Target, the DNA repair protein RecO from an Acidobacteriota bacterium (possibly one domain of it): MPLHDMHAFVLRSFTLKEADKICVLLTREAGQVRGVAKGARRLRSRFGASLEPFTEVQITYYQNESKELVALSSCEIVQSNFAAGISSERLGVIHYLTELLIEFTPAHEPNERVYRLVTATVETLKVADDAQLVALTRYFEVWLLKLAGFLADMKSCGDCSRAFTESETIWLDNEGQPHCRTCCDGAGDALVAVTRQTLQAMLKQAPQNFLTTNPDAVALQSLGGITIRLIHRALERAPKSYELLTRLRPVATN
Starting binder, a 65-residue minibinder: GPSLYDRLKRALRRGASDEEIRRIIEEMIGRDPEDAEALYKLLLEDGTYDKDKFRAIYEDVRAAF

The two are predicted to dock like this:
């Protein structure tokens, strides 16, 4: 059996029995990997003692075809990105973003664009202040939905194919498809011009650069209502962590 | 095709019958009981379905082995 050796982000880790760990990892080369590290709590030279979400690790593992979980041989910390002293709000954001990754990344299916999104987001989280967490969370949601195929392009009406003007309000249905007012009679989630501009700005630049534009708070709130509805539809439920994020949840708009 | 973990996760989330859930758990445990315990731990952390019902079914199937 070949030994796999690659860089990854920790999404979750759990203790199992007295000495073992279960790890859920996002790898660059193998996608999402779930593994068991037998005796990991006793083999601290090979396994990091604290594997918080978004910790960067170098892993080695074997995959046995008869097992669902890989056998982790080592999981060494490269970078502990979010050490002691982070606020509960930032920890809540980190847990939410990693839950989304678990839900939207298939096991054993590498996705370079998702891996780059995570890399850039983790680097941006390190430097973003608490006031910027809403914008960063919306950025991540939008990109993850787009990369997972749940966010249509916003160039033309899904009904009549007319190209939208830059300033017109467009309307998203429950499937994330855009419509002009004439075709939908105002049904769905309205994206007014500033909200469309904010969405376009997210899609054209890296997350740290997007944050420097000081995006409009009302536009971010509107996008948050849209993203959670699309996430709910994609997962057929709300994410578990979402209910704990009181500051990031949009107010009701209907 | 989809892994046993993914099949069980989807069945739990859509509210499949106890009989369907039981059959997947039987296959998991029968294939590798240590692997099944790790997958069980992962599924309990999910939190998007009735954990108590899932736990009861899992423990009942495990006891039969």

The starting binder covered three neighbouring regions of the target. Helix 3 laid Leu42 over an apolar patch on the target's strands, formed by Phe14 and Ile22 and bordered by Arg34. The start of helix 1, the loop before helix 3 and the first turns of helix 3 surrounded a target loop containing Lys67, Glu68 and Leu69, with Lys38 nearby. Further along helix 1, Lys9 and Arg13 formed salt bridges with target Glu103, close to target Arg237.

Both the structures and the verdicts on binding were computed; nothing was measured. Each mutant was built on the best design so far, the template, and replaced it only if stronger binding was predicted.

### Mutant 1: positions 13, 32 and 42

The effect of p.Arg13Met, p.Asp32Glu and p.Leu42Trp on binding, judged against the template, was a large predicted reduction. In the template, Arg13 paired with target Glu103, Asp32 paired with target Lys67, and Leu42 packed on Phe14, Ile22 and Arg34. The mutant had no dependable modelled pose, so its new contacts could not be read. Methionine, being uncharged, could not have kept the Glu103 salt bridge, which may have contributed.

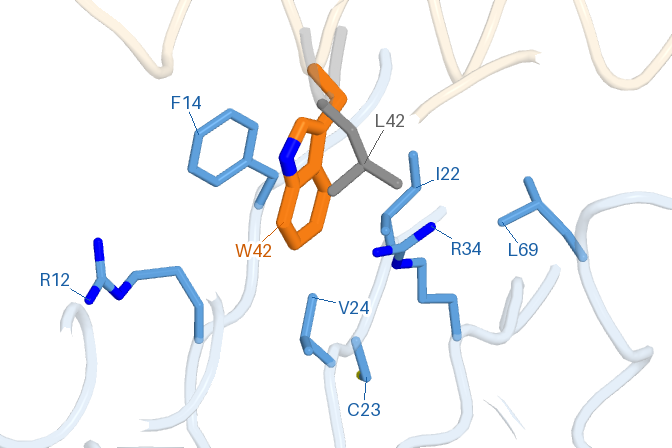
Close-up of p.Leu42Trp near target Phe14, Ile22 and Arg34, with the old side chain in gray, the new one in orange and the target in blue. These views use one predicted model apiece and draw its polar contacts as dashes; the discussion ignores those that don't recur across predictions.

### Mutant 2: positions 5, 38 and 42

With p.Tyr5Asp, p.Ala38Phe and p.Leu42Ile, predicted binding came out far weaker than for the template. Tyr5, on helix 1, had packed on target Arg34, and its backbone had hydrogen-bonded to Glu68. Ala38, on helix 3, had only grazed the apolar patch that Leu42 covered. Again the model settled on no reliable pose. The much larger phenylalanine may have been hard to fit at position 38, but the edits were not separated.

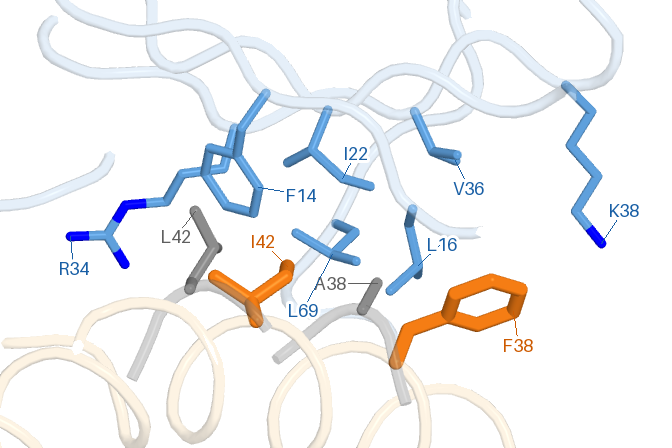
Close-up of p.Leu42Ile and p.Ala38Phe near target Leu16, Ile22 and Val36.

### Mutant 3: positions 13 and 34

For p.Arg13Tyr with p.Glu34Lys, the result was a marked deterioration in predicted binding. Tyr13 still packed on target Arg237 but lost the salt bridge with Glu103. On helix 3, Glu34 had paired with target Lys38, whereas Lys34 made no lasting contact. Lysine probably failed there because it carries the same charge as Lys38. A new salt bridge between binder Asp46 and target Arg12 did not compensate.

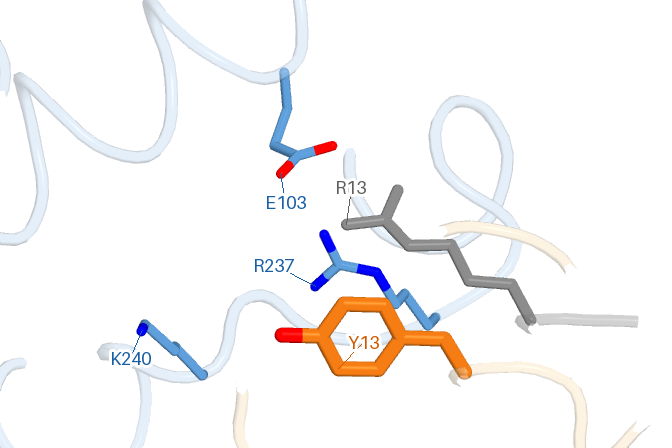
Close-up of p.Arg13Tyr near target Glu103 and Arg237.

### Mutant 4: positions 3, 9 and 35

What p.Ser3Ala, p.Lys9Met and p.Asp35Asn did, in essence, was reduce predicted binding severely. Ala3 lost the hydrogen bond to target Glu68, and Met9 lost the salt bridge with Glu103. Asp35, at the start of helix 3, had packed on Lys67 and Glu68 and hydrogen-bonded to the backbone of Glu68 and Leu69; Asn35 kept only packing on Leu69. The loss of charge at positions 9 and 35 offers a likely, though shared, explanation.

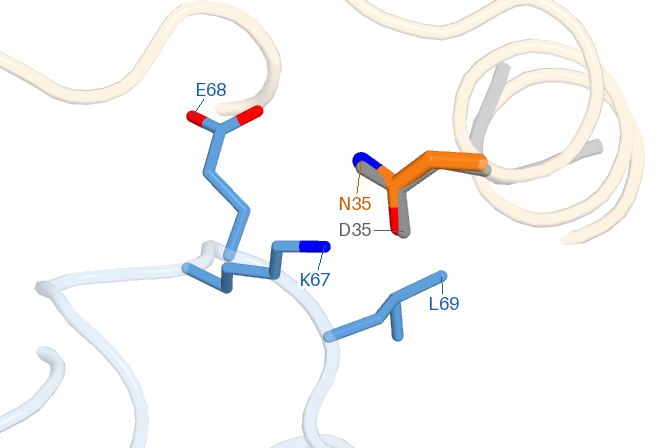
Close-up of p.Asp35Asn near target Lys67, Glu68 and Leu69.

### Mutant 5: positions 4, 6 and 38

The binder was altered by p.Leu4Glu, p.Asp6Glu and p.Ala38Val, and its predicted grip on the target was loosened. Leu4 had packed on target Glu68 and bonded to it through its backbone; Glu4 did neither, plausibly because like charges repel. Glu6 gained a salt bridge with Arg34 but also lay close to Glu68. Val38 packed more fully on Ile22, Val36 and Leu69, yet the mutant as a whole was weaker.

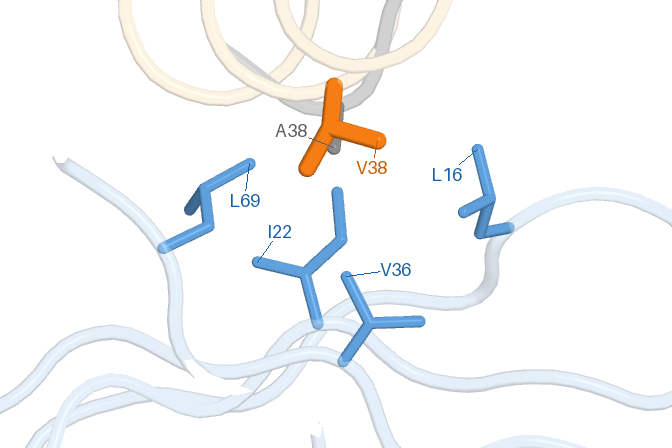
Close-up of p.Ala38Val near target Leu16, Ile22, Val36 and Leu69.

### Mutant 6: positions 3, 12 and 41

The effect of p.Ser3Thr, p.Leu12Lys and p.Lys41Glu on binding, judged against the template, was a predicted improvement. Ser3 had hydrogen-bonded to target Glu68; Thr3 bonded to Arg34 instead and packed on Glu68. Position 12, on helix 1, made no lasting contact before or after. On helix 3, Lys41 had packed on Ile22, while Glu41 packed on Leu16. A negative charge may have suited this region, which includes target Lys17, now paired with binder Glu37. All three edits were carried forward together, their separate effects unknown.

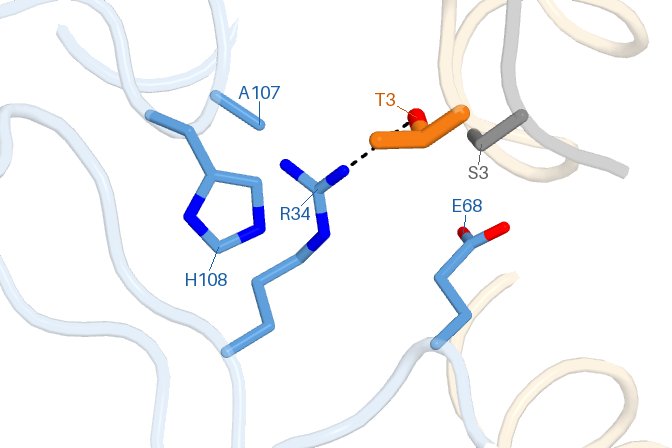
Close-up of p.Ser3Thr near target Arg34 and Glu68.

### Mutant 7: positions 39 and 41

With p.Leu39Thr and p.Glu41Leu, predicted binding came out far weaker than for the template. Leu39, on helix 3, had packed on target Glu68 and Leu69, which Thr39 merely brushed. Leu41 moved its packing from Leu16 to Ile22. Threonine's smaller apolar surface probably cost contact at position 39, although the share due to position 41 could not be separated.

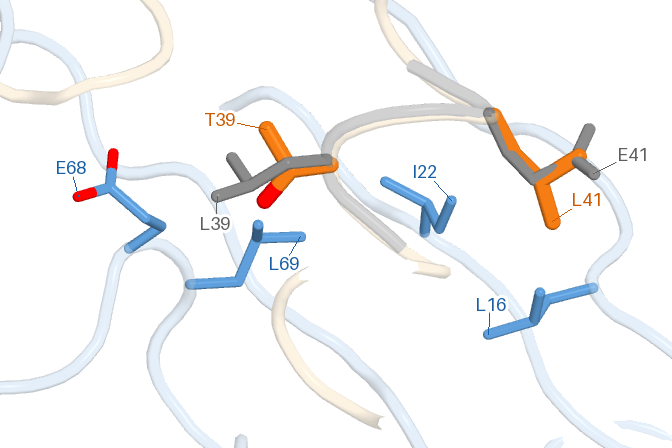
Close-up of p.Glu41Leu and p.Leu39Thr near target Leu16, Ile22, Glu68 and Leu69.

### Mutant 8: positions 3 and 35

For p.Thr3Ser with p.Asp35Asn, predicted binding deteriorated. Ser3 returned to hydrogen-bonding with target Glu68 and gave up Arg34. Asn35 again packed only on Leu69, without the hydrogen bonds to the backbone of Glu68 and Leu69. Being neutral, asparagine was probably also less attracted to Lys67. Elsewhere, the salt bridge between binder Asp6 and target Arg34 disappeared.

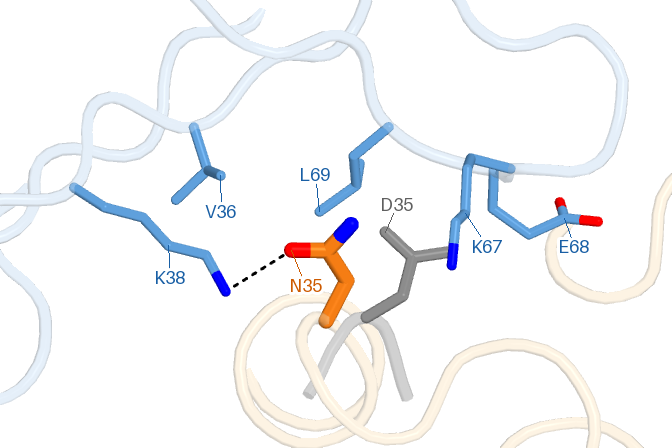
Close-up of p.Asp35Asn near target Lys67, Glu68 and Leu69.

### Mutant 9: positions 37 and 46

What p.Glu37Asp and p.Asp46Asn did, in essence, was reduce predicted binding. Glu37, on helix 3, had formed a salt bridge with target Lys17; Asp37 made no steady contact, perhaps because its side chain is shorter. Near the end of the same helix, Asp46 had sat close to the like charge of Glu103. Asn46 removed that clash of charges but only skimmed Arg12, Ile102 and Arg237.

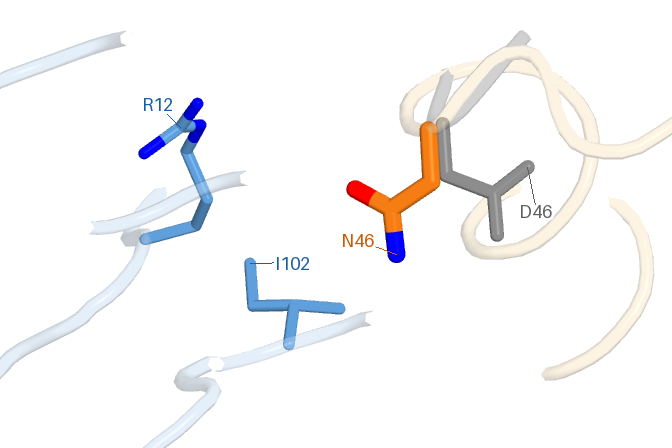
Close-up of p.Asp46Asn near target Arg12 and Ile102.

### Mutant 10: positions 41 and 45

The binder was altered by p.Glu41Met and p.Glu45Leu, and its predicted grip on the target was greatly loosened. In the template, Glu41 packed on target Leu16 and Glu45 on Phe14. The mutant's modelled pose was too uncertain to show what replaced these contacts. Apolar side chains might have been expected to suit apolar neighbours, so the contacts do not explain the size of the loss.

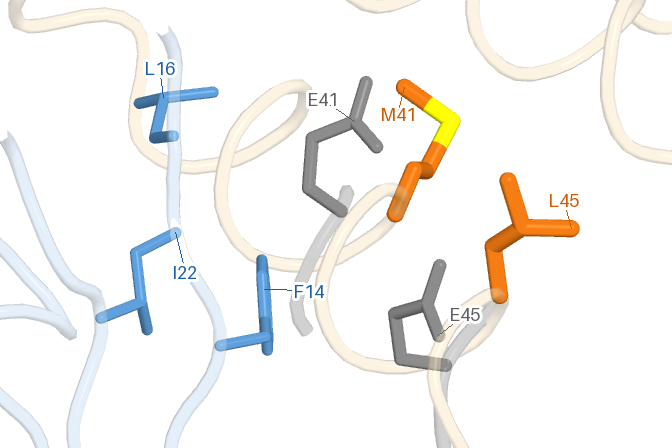
Close-up of p.Glu45Leu and p.Glu41Met near target Phe14, Leu16 and Ile22.

### Mutant 11: positions 9 and 34

The effect of p.Lys9Gln and p.Glu34Asp on binding, judged against the template, was a large predicted reduction. Gln9 barely met target Glu103, with which Lys9 had formed a salt bridge. Glu34 had paired with both Lys38 and Lys67, whereas Asp34 made only slight contact with Lys67. Aspartate kept the charge, so its shorter side chain probably accounts for the lost pairing at position 34.

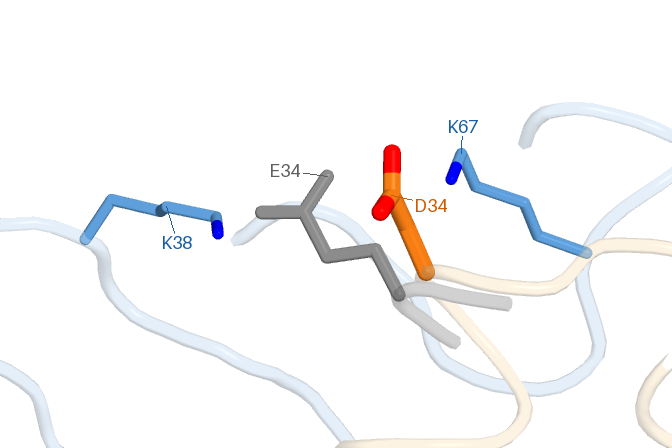
Close-up of p.Glu34Asp near target Lys38 and Lys67.

### Mutant 12: positions 45 and 46

With p.Glu45Asp and p.Asp46Asn, predicted binding came out weaker than for the template. Asp45 lost the packing on target Phe14, probably because it is shorter, though its backbone gained a hydrogen bond to Lys240. Asn46 left the vicinity of Glu103 and lightly touched Arg237. The salt bridge between binder Asp6 and target Arg34 was also lost.

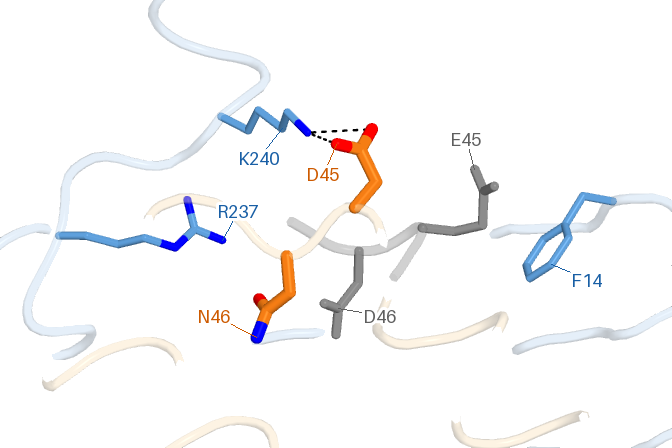
Close-up of p.Glu45Asp and p.Asp46Asn near target Phe14, Arg237 and Lys240.

### Mutant 13: positions 3, 32 and 39

For p.Thr3Asn, p.Asp32Ser and p.Leu39Gly, the result was a severe deterioration in predicted binding. Thr3 had engaged target Arg34 and Glu68, Asp32 had paired with Lys67, and Leu39 had packed on Glu68 and Leu69. No trustworthy pose emerged for the mutant. Glycine has no side chain with which to replace leucine's packing, a likely but unisolated contribution.

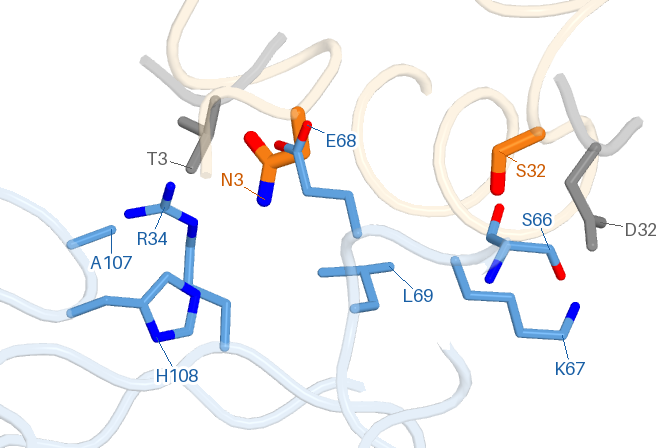
Close-up of p.Thr3Asn and p.Asp32Ser, laid onto the earlier design's pose, near target Arg34, Lys67 and Glu68.

### Mutant 14: positions 35 and 37

What p.Asp35Ser and p.Glu37Gln did, in essence, was reduce predicted binding severely. Ser35 kept packing on target Leu69 but lost Lys67, Glu68 and the hydrogen bonds to the loop's backbone. Gln37 lost the salt bridge with Lys17, as expected of a neutral side chain. Leu42 also stopped packing on Arg34.

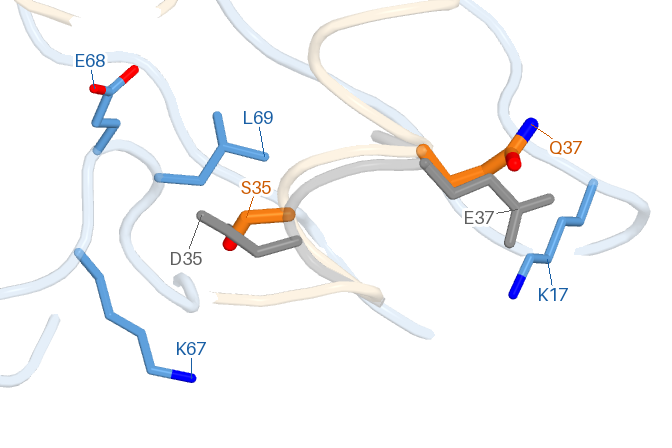
Close-up of p.Asp35Ser and p.Glu37Gln near target Lys17, Lys67, Glu68 and Leu69.

### Mutant 15: positions 42 and 45

The binder was altered by p.Leu42Met and p.Glu45Gln, and its predicted grip on the target was tightened. Met42 preserved the packing on target Phe14, Ile22 and Arg34. Gln45 stayed on Phe14 and added hydrogen bonds to Thr15, including one to its backbone. Ala38 now packed on Leu16 and Ile22, while Glu37 lost its salt bridge with Lys17. Glutamine's polar, uncharged side chain probably suited this mixed surface. Both edits entered the template.

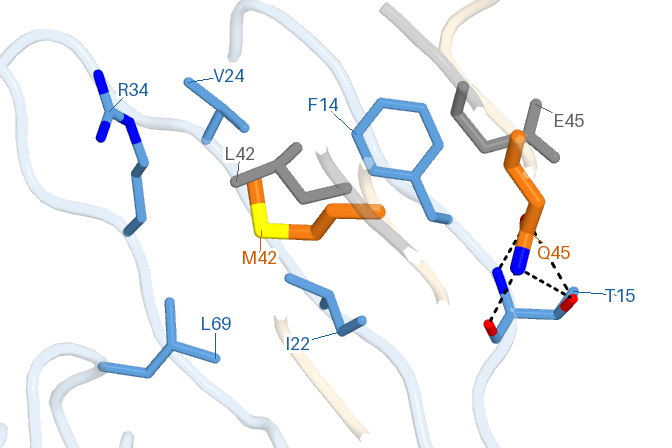
Close-up of p.Leu42Met and p.Glu45Gln near target Phe14, Thr15, Ile22 and Arg34.

### Mutant 16: positions 9, 40 and 46

The effect of p.Lys9Met, p.Tyr40Val and p.Asp46Gln on binding, judged against the template, was a predicted reduction. Met9 scarcely touched target Glu103, and its lack of charge probably explains the lost salt bridge. Position 40, on helix 3, had no steady target contact with either residue. Gln46 packed on Phe14 as Asp46 had. The salt bridge between binder Glu37 and target Lys17 returned without rescuing the mutant.

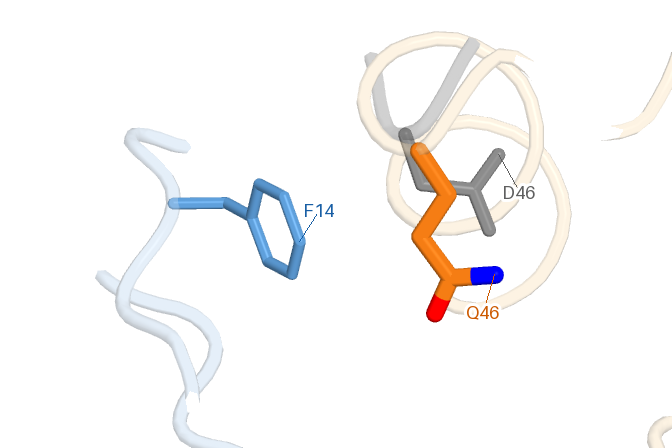
Close-up of p.Asp46Gln near target Phe14.

### Mutant 17: positions 3, 46 and 47

With p.Thr3His, p.Asp46Ser and p.Gly47Asp, predicted binding came out weaker than for the template. His3 kept its hydrogen bond to target Arg34 and its packing on Glu68, but lost the hydrogen bond to Glu68. Ser46 still packed on Phe14, and position 47, in the loop after helix 3, only grazed Lys240 throughout. Gln45 lost a hydrogen bond to Thr15, and Ala38 its packing on Ile22. These contacts do not show which edit was responsible.

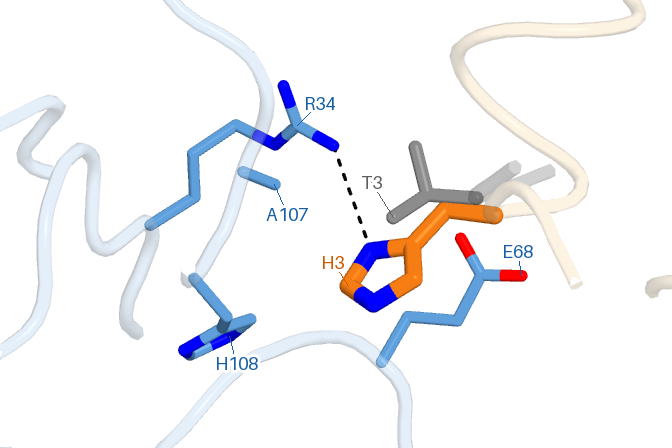
Close-up of p.Thr3His near target Arg34 and Glu68.

### The final design and what the target favoured

The template from mutant 15 therefore remained the best design, with predicted binding far stronger than that of the starting binder. It carried p.Ser3Thr, p.Leu12Lys, p.Lys41Glu, p.Leu42Met and p.Glu45Gln.

Final binder: GPTLYDRLKRAKRRGASDEEIRRIIEEMIGRDPEDAEALYEMLLQDGTYDKDKFRAIYEDVRAAF

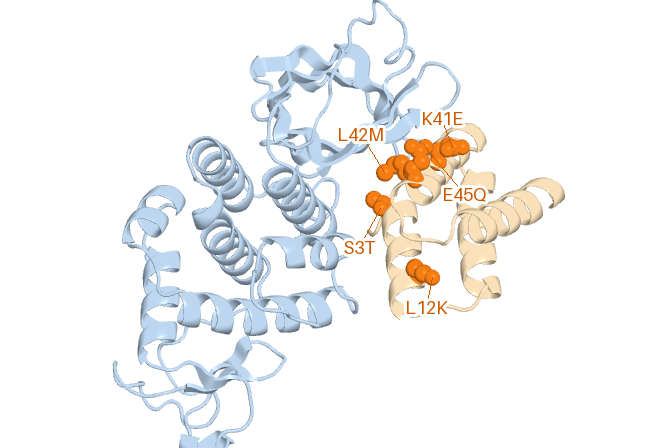
The whole final complex, with the target in pale blue, the binder in pale orange and the side chains that differ from the start as orange spheres.

The predictions favoured a binder that matched charge around the target's loops and packed closely on its strands. Around Lys38 and Lys67, they favoured acidic residues at binder positions 32, 34 and 35. Asp35 also held the backbone of Glu68 and Leu69, and neither asparagine nor serine kept those bonds. Near Glu103, they favoured basic residues at positions 9 and 13; every neutral replacement appeared in a weaker mutant.

Over the apolar patch, position 42 favoured a flexible, medium-sized apolar side chain, methionine or leucine, over tryptophan or isoleucine. Position 39 favoured leucine over threonine or glycine, and position 38 favoured small alanine. Position 45 favoured glutamine, which combined packing on Phe14 with hydrogen bonds to Thr15, while position 41 favoured glutamate over leucine or methionine. At position 3, threonine was the preferred choice beside Arg34 and Glu68.

The changes to avoid were loss of charge opposite Glu103 or the lysines, shortened acidic side chains at positions 34 and 37, and bulk at position 38. Because every mutant combined edits, these remain preferences inferred from the predictions, not effects proven for single residues.